# Side-chain changes in a minibinder against a CPCC domain protein

This site on a cysteine-rich CPCC domain-containing protein from Enterobacterales poses a mixed chemical problem: a binder must cover a stretch of aliphatic and aromatic side chains while accommodating the acidic and basic groups beside it. All structures and binding effects described here are computed, and however reasonable they look, none has been measured.

Target sequence: MTVMTRRSALKIFSIYQVALLSKVDIDSLLFAEYNDKESGEPIMYESIYNDEVQDFLIDSHADVIFFGVSNEYLLSFLKKRFNCEFVILGDEPELNKCPCCGYLTLPQRGQYDVCPVCLWEDDGRSEEWIDSYSTANHSSLKDYRLLKLGEISKEDVFYRRGS

Starting minibinder: MKLLKNFVSLVAELMGGQTFYTAVAEFLKVYSKYPQARRLYRIFKEAKDVEELIERLREEAEEYGDDEDYYDLIEELIKLFREFKDEIDFSLR

Initially, the binder's first two helices cover target Ile15, Tyr16, Ala19 and Phe82. Each variant is built on, and compared with, the incumbent, the best design so far. Residues belong to the binder unless assigned to the target.

## Phenylalanine in place of Tyr21, leucine in place of Phe27

In helix 2, Tyr21 has no lasting target contact, while Phe27 rests against target Ile15, Tyr16 and Ala19. The pair is predicted to be very harmful. No reliable binding arrangement emerges, so contacts cannot show which change is responsible.

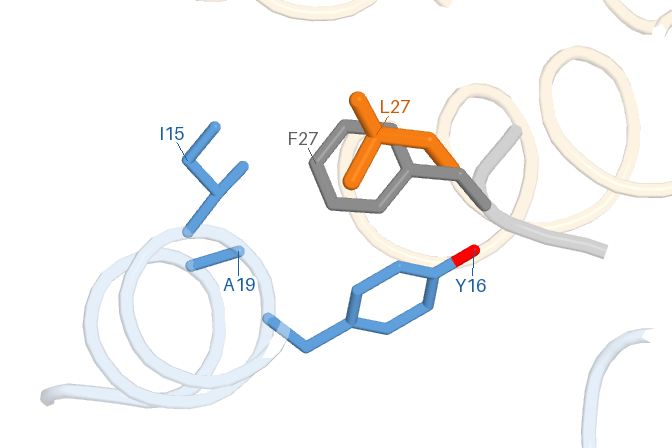
Leucine in place of Phe27 near target Ile15, Tyr16 and Ala19, with the old side chain gray, the new orange and target residues blue. These views use one predicted model apiece and draw its polar contacts as dashes; some don't hold up in repeat predictions, and the text doesn't count them.

## Alanine in place of Leu14, valine in place of Thr19

Leu14 in helix 1 touches target Met4, and Thr19 in helix 2 touches target Cys84. The modelled interaction gets weaker. Valine keeps its contact, but alanine only grazes the target's N-terminal stretch and may be too short.

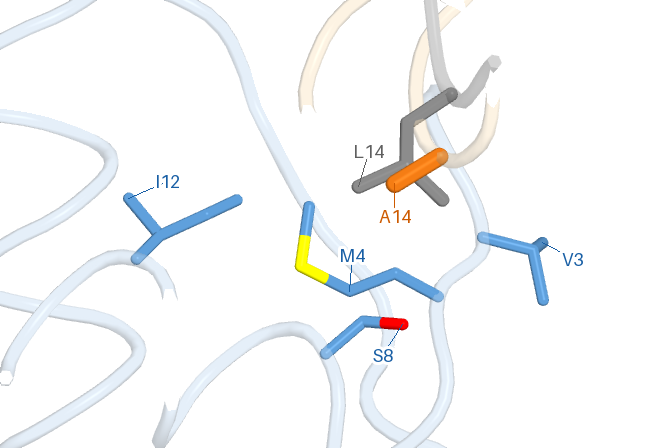
Alanine in place of Leu14 near target Val3, Met4, Ser8 and Ile12.

## Tryptophan in place of both Lys33 and Tyr34

In the loop after helix 2, Lys33 brushes target Ala19 and Leu21, and Tyr34 lies against target Tyr49. This variant comes out behind in the prediction. Trp33 largely takes over that tyrosine contact while helix 1 loosens, suggesting that two bulky rings fit poorly.

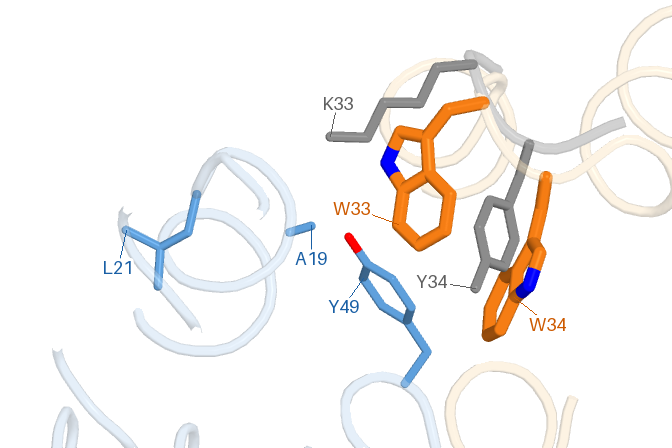
Tryptophan in place of Lys33 and Tyr34 near target Ala19, Leu21 and Tyr49.

## Asparagine in place of Leu14, aspartate in place of Tyr31

Leu14 meets target Met4, and loop residue Tyr31 meets target Ala19. Together the changes are predicted to improve binding, and both are kept. The polar replacements touch the same partners, leaving the gain unexplained.

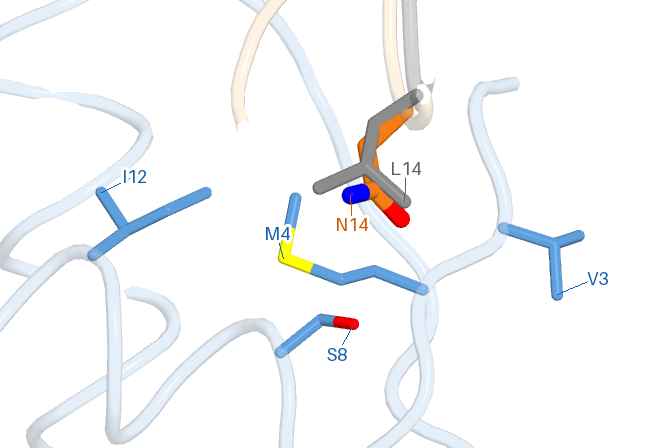
Asparagine in place of Leu14 near target Val3, Met4, Ser8 and Ile12.

## Tyrosine in place of Phe7, aspartate in place of Leu10

In helix 1, Phe7 contacts target Ile15 and Phe82, while Leu10 contacts target Lys11 and Ile12. The modelled interaction gets much weaker. Tyr7 keeps both partners, and Asp10 forms a salt bridge with target Lys11 but leaves target Ile12. Met15 also loses target Phe82. Burying polar groups here probably costs more than the bridge returns.

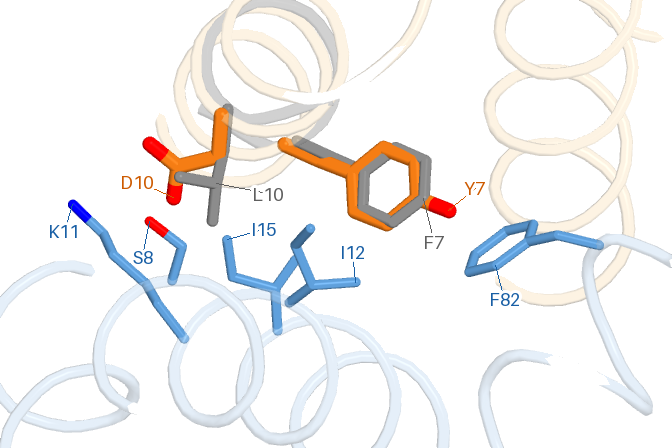
Tyrosine in place of Phe7 and aspartate in place of Leu10 near target Lys11, Ile12, Ile15 and Phe82.

## Tryptophan in place of Phe27, asparagine in place of Asp31

Phe27 sits against target Ile15, Tyr16 and Ala19, sharing the last with Asp31. The changes are predicted to impair binding severely. The binder cannot be placed reliably, perhaps because tryptophan is too large for this spot.

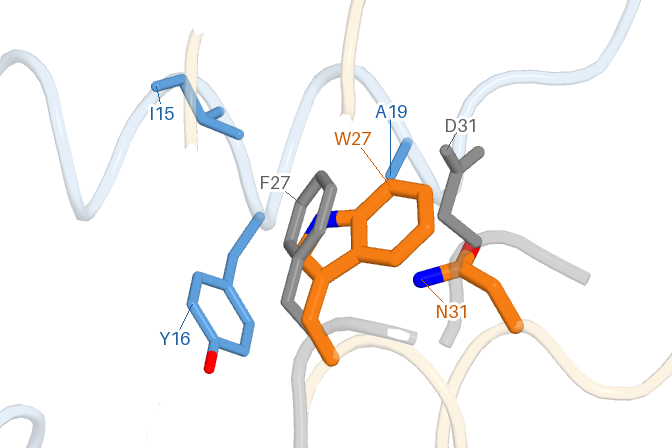
Tryptophan in place of Phe27 and asparagine in place of Asp31 near target Ile15, Tyr16 and Ala19.

## Threonine in place of Val11, aspartate in place of Glu51

Neither Val11 in helix 1 nor Glu51 in helix 4 touches the target consistently. The pair is predicted to be helpful and joins the incumbent. Thr11 only skims target Ile12, Asp51 gains no partner and Asn6 loosens from target Ile58, so contacts offer no clear explanation.

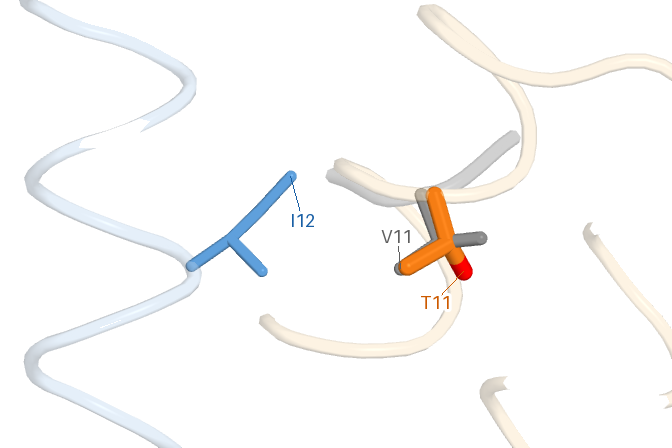
Threonine in place of Val11 near target Ile12.

## Lysine in place of Glu26, glutamate in place of Asp31

Glu26 in helix 2 now lies against target Phe82, and Asp31 against target Ala19. The variant falls far behind in the prediction. The binder shifts, with Lys26 pairing with target Asp51 and Asp55, and Glu31 grazing target Ile12. Charge reversal may draw helix 2 toward that acidic patch.

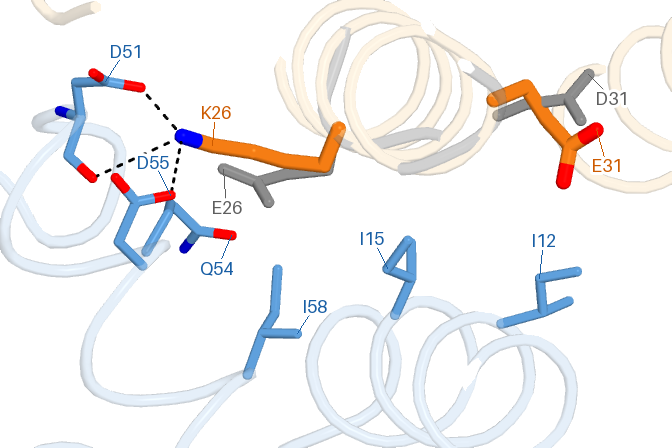
Lysine in place of Glu26 and glutamate in place of Asp31 near target Ile12, Asp51 and Asp55, with the old binder overlaid on the new pose.

## Valine in place of Leu3, glycine in place of Ala23

Leu3 in helix 1 nestles among target Ile15, Val18, Ala19 and Ile58, and Ala23 in helix 2 touches target Phe82. These changes are predicted to diminish binding sharply. Val3 reaches only target Gln54, and Gly23 makes scant contact. Lost hydrophobic packing is a likely cause, and glycine may also destabilize its helix.

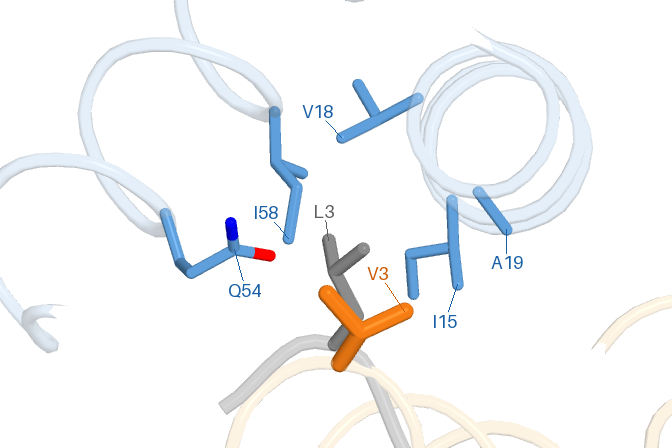
Valine in place of Leu3 near target Ile15, Val18, Ala19, Gln54 and Ile58.

## Asparagine in place of Thr11, alanine in place of Thr22

Thr11 brushes target Ile12, while Thr22 in helix 2 contacts target Phe82. The combination is predicted to be very harmful. No dependable complex forms in the model. Reduced packing at position 22 or asparagine's low helix propensity could contribute.

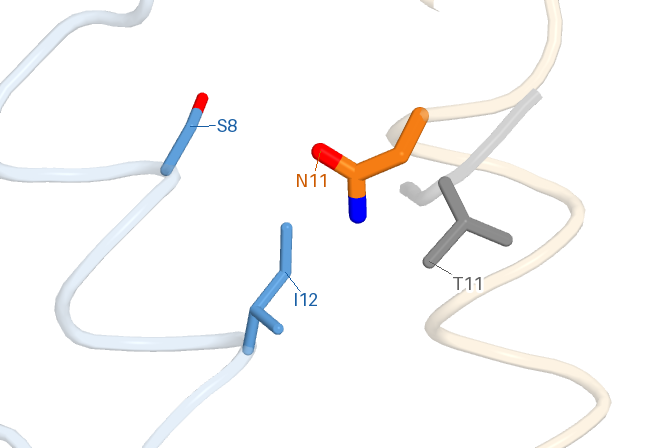
Asparagine in place of Thr11 near target Ser8 and Ile12, with the variant overlaid on the earlier pose.

## Glutamate in place of Asn6, leucine in place of Lys33

Asn6 in helix 1 skims target Ile15, Asp55 and Ile58. Lys33 now hydrogen-bonds to the backbone of target Ala19 and Leu21 and touches target Tyr49. The modelled interaction gets stronger, and both changes carry forward.

Glu6 forms a salt bridge with target Lys11 and contacts target Ile15. Leu33 rests on target Ile48, its backbone hydrogen-bonding to target Tyr49, while Ser32 gains hydrogen bonds to the backbone of target Ala19. The charge pair, the reseated loop or both may account for the gain.

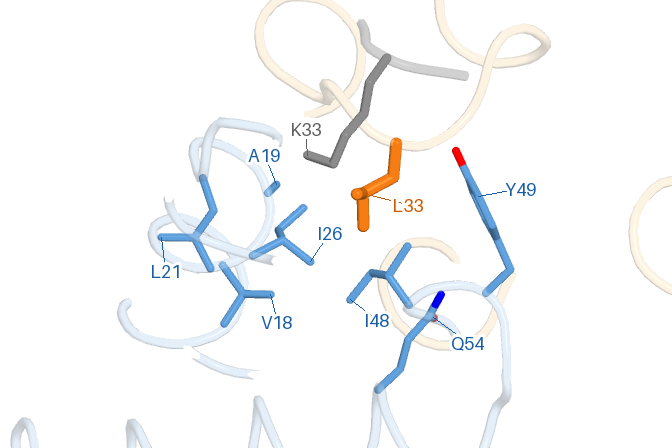
Leucine in place of Lys33 near target Ala19, Leu21, Ile48 and Tyr49.

## Leucine in place of Phe27, glycine in place of Ser32

Phe27 covers target Ile15, Tyr16 and Ala19, and loop residue Ser32 bonds to the backbone of target Ala19 and Leu21. The changes are predicted to be harmless, without displacing the incumbent. Leu27 retains only target Tyr16, and Gly32 keeps the backbone-to-backbone bond. Leucine thus seems tolerable here, so the earlier loss with it may reflect the Tyr21 change or the different background.

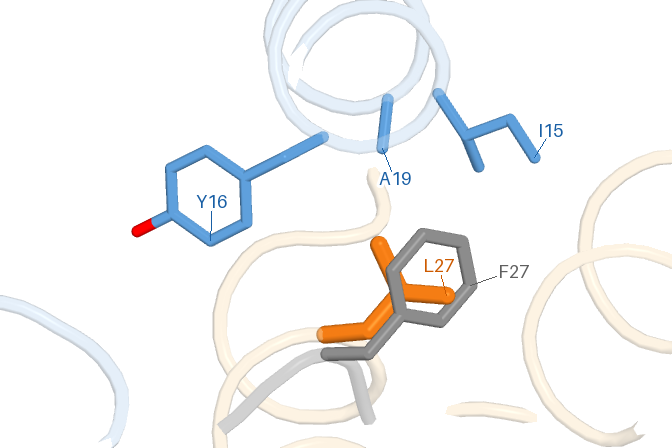
Leucine in place of Phe27 near target Ile15, Tyr16 and Ala19.

## Glutamate in place of Phe7, leucine in place of Glu26

Both original residues touch target Phe82, and Phe7 also touches target Ile15. The pair is predicted to impair binding. The binder repositions, with Glu7 bonding to target Tyr16 and Arg81, and Leu26 covering target Ile15, Val18 and Ala19. Exchanging hydrophobic and charged positions plausibly favors this poorer arrangement.

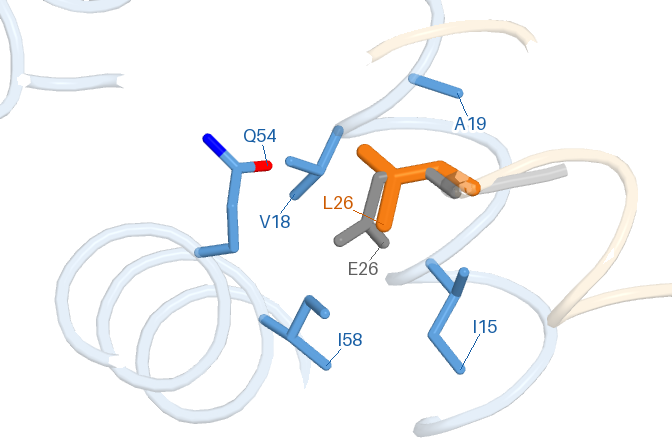
Leucine in place of Glu26 near target Ile15, Val18 and Ala19, with the old binder overlaid on the new pose.

## Leucine in place of Glu26, tyrosine in place of Asp31

Glu26 contacts target Phe82, and Asp31 now only grazes target Ala19. In the prediction, this variant comes out far behind. Leu26 keeps its partner, and Tyr31 touches target Ala19 and hydrogen-bonds to target Gln54. However, Lys2 and Leu3 lose packing against that glutamine and Thr22 leaves target Phe82, which may outweigh the additions.

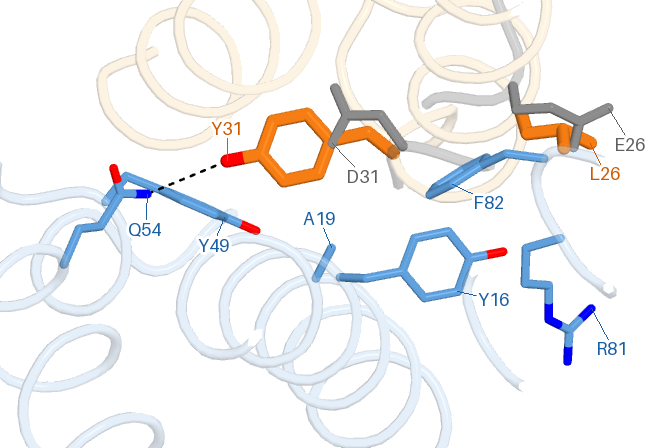
Leucine in place of Glu26 and tyrosine in place of Asp31 near target Ala19, Gln54 and Phe82.

## Phenylalanine in place of Met15, glutamate in place of Ala25

Loop residue Met15 touches target Phe82 and Phe86, while Ala25 in helix 2 has no regular target partner. Predicted binding is essentially unchanged, and the incumbent stays. Phe15 additionally reaches target Met4 and Ile12, with no evident net benefit.

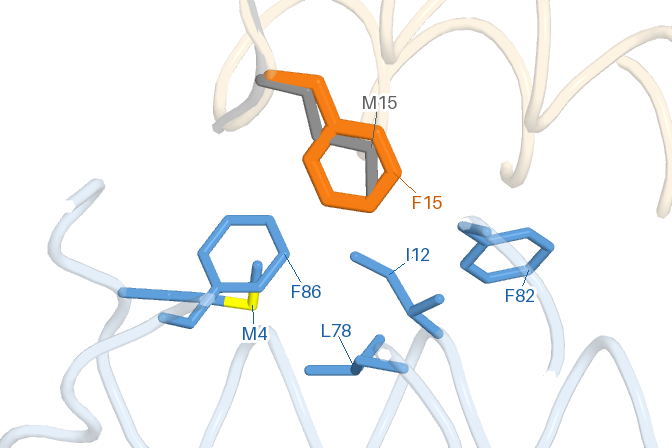
Phenylalanine in place of Met15 near target Met4, Ile12, Phe82 and Phe86.

## Asparagine in place of Glu26, tryptophan in place of Phe27

Glu26 adjoins target Phe82, and Phe27 adjoins target Ile15, Tyr16 and Ala19. The modelled interaction gets far weaker. In an altered pose, Asn26 hydrogen-bonds to target Gln54, and Trp27 moves to target Ile12 and Phe82. Excess bulk is again a possible cause, though tryptophan is never tested alone.

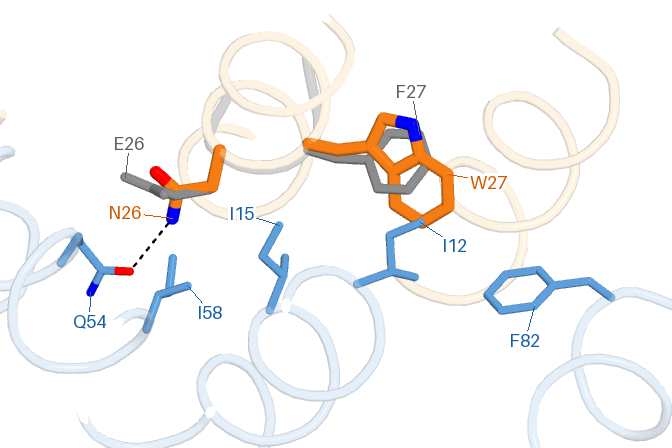
Asparagine in place of Glu26 and tryptophan in place of Phe27 near target Ile12, Gln54 and Phe82, with the old binder overlaid on the new pose.

## What this target wants from a binder

The best design comes out far ahead of the start in the prediction. It carries Glu6, Thr11, Asn14, Asp31, Leu33 and Asp51, which arrive in pairs and cannot be credited individually.

Final sequence: MKLLKEFVSLTAENMGGQTFYTAVAEFLKVDSLYPQARRLYRIFKEAKDVDELIERLREEAEEYGDDEDYYDLIEELIKLFREFKDEIDFSLR

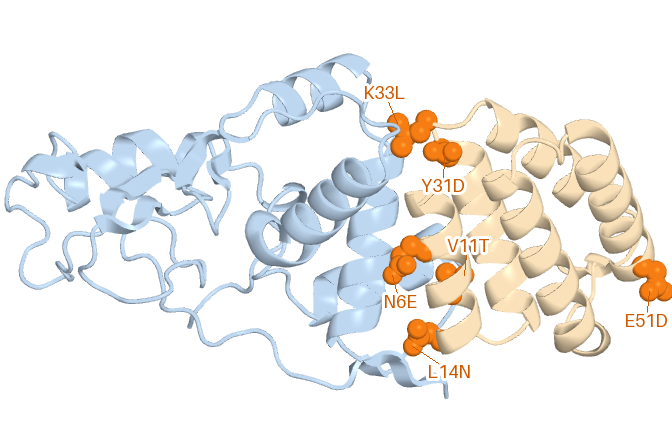
The final complex, with the target pale blue, the binder pale orange and changed side chains as orange spheres.

The predictions favor hydrophobic side chains at binder positions 3, 7, 10, 27 and 30, covering target Ile12, Ile15, Tyr16 and their neighbors, with Met15, Thr22, Ala23 and Glu26 surrounding target Phe82. Around this core, the favored design pairs Lys2 with target Asp55 and Glu6 with target Lys11. Its loop sets Leu33 against target Ile48 and hydrogen-bonds to target Ala19, Tyr49 and Gln54. Modest polar residues suit positions 14 and 31.

Judging from paired changes, the predictions disfavor shrinking positions 3, 22 and 23, placing acids at 7 or 10, and introducing tryptophan at 27 or at both 33 and 34. They also favor keeping Glu26, since every variant that replaces it falls behind.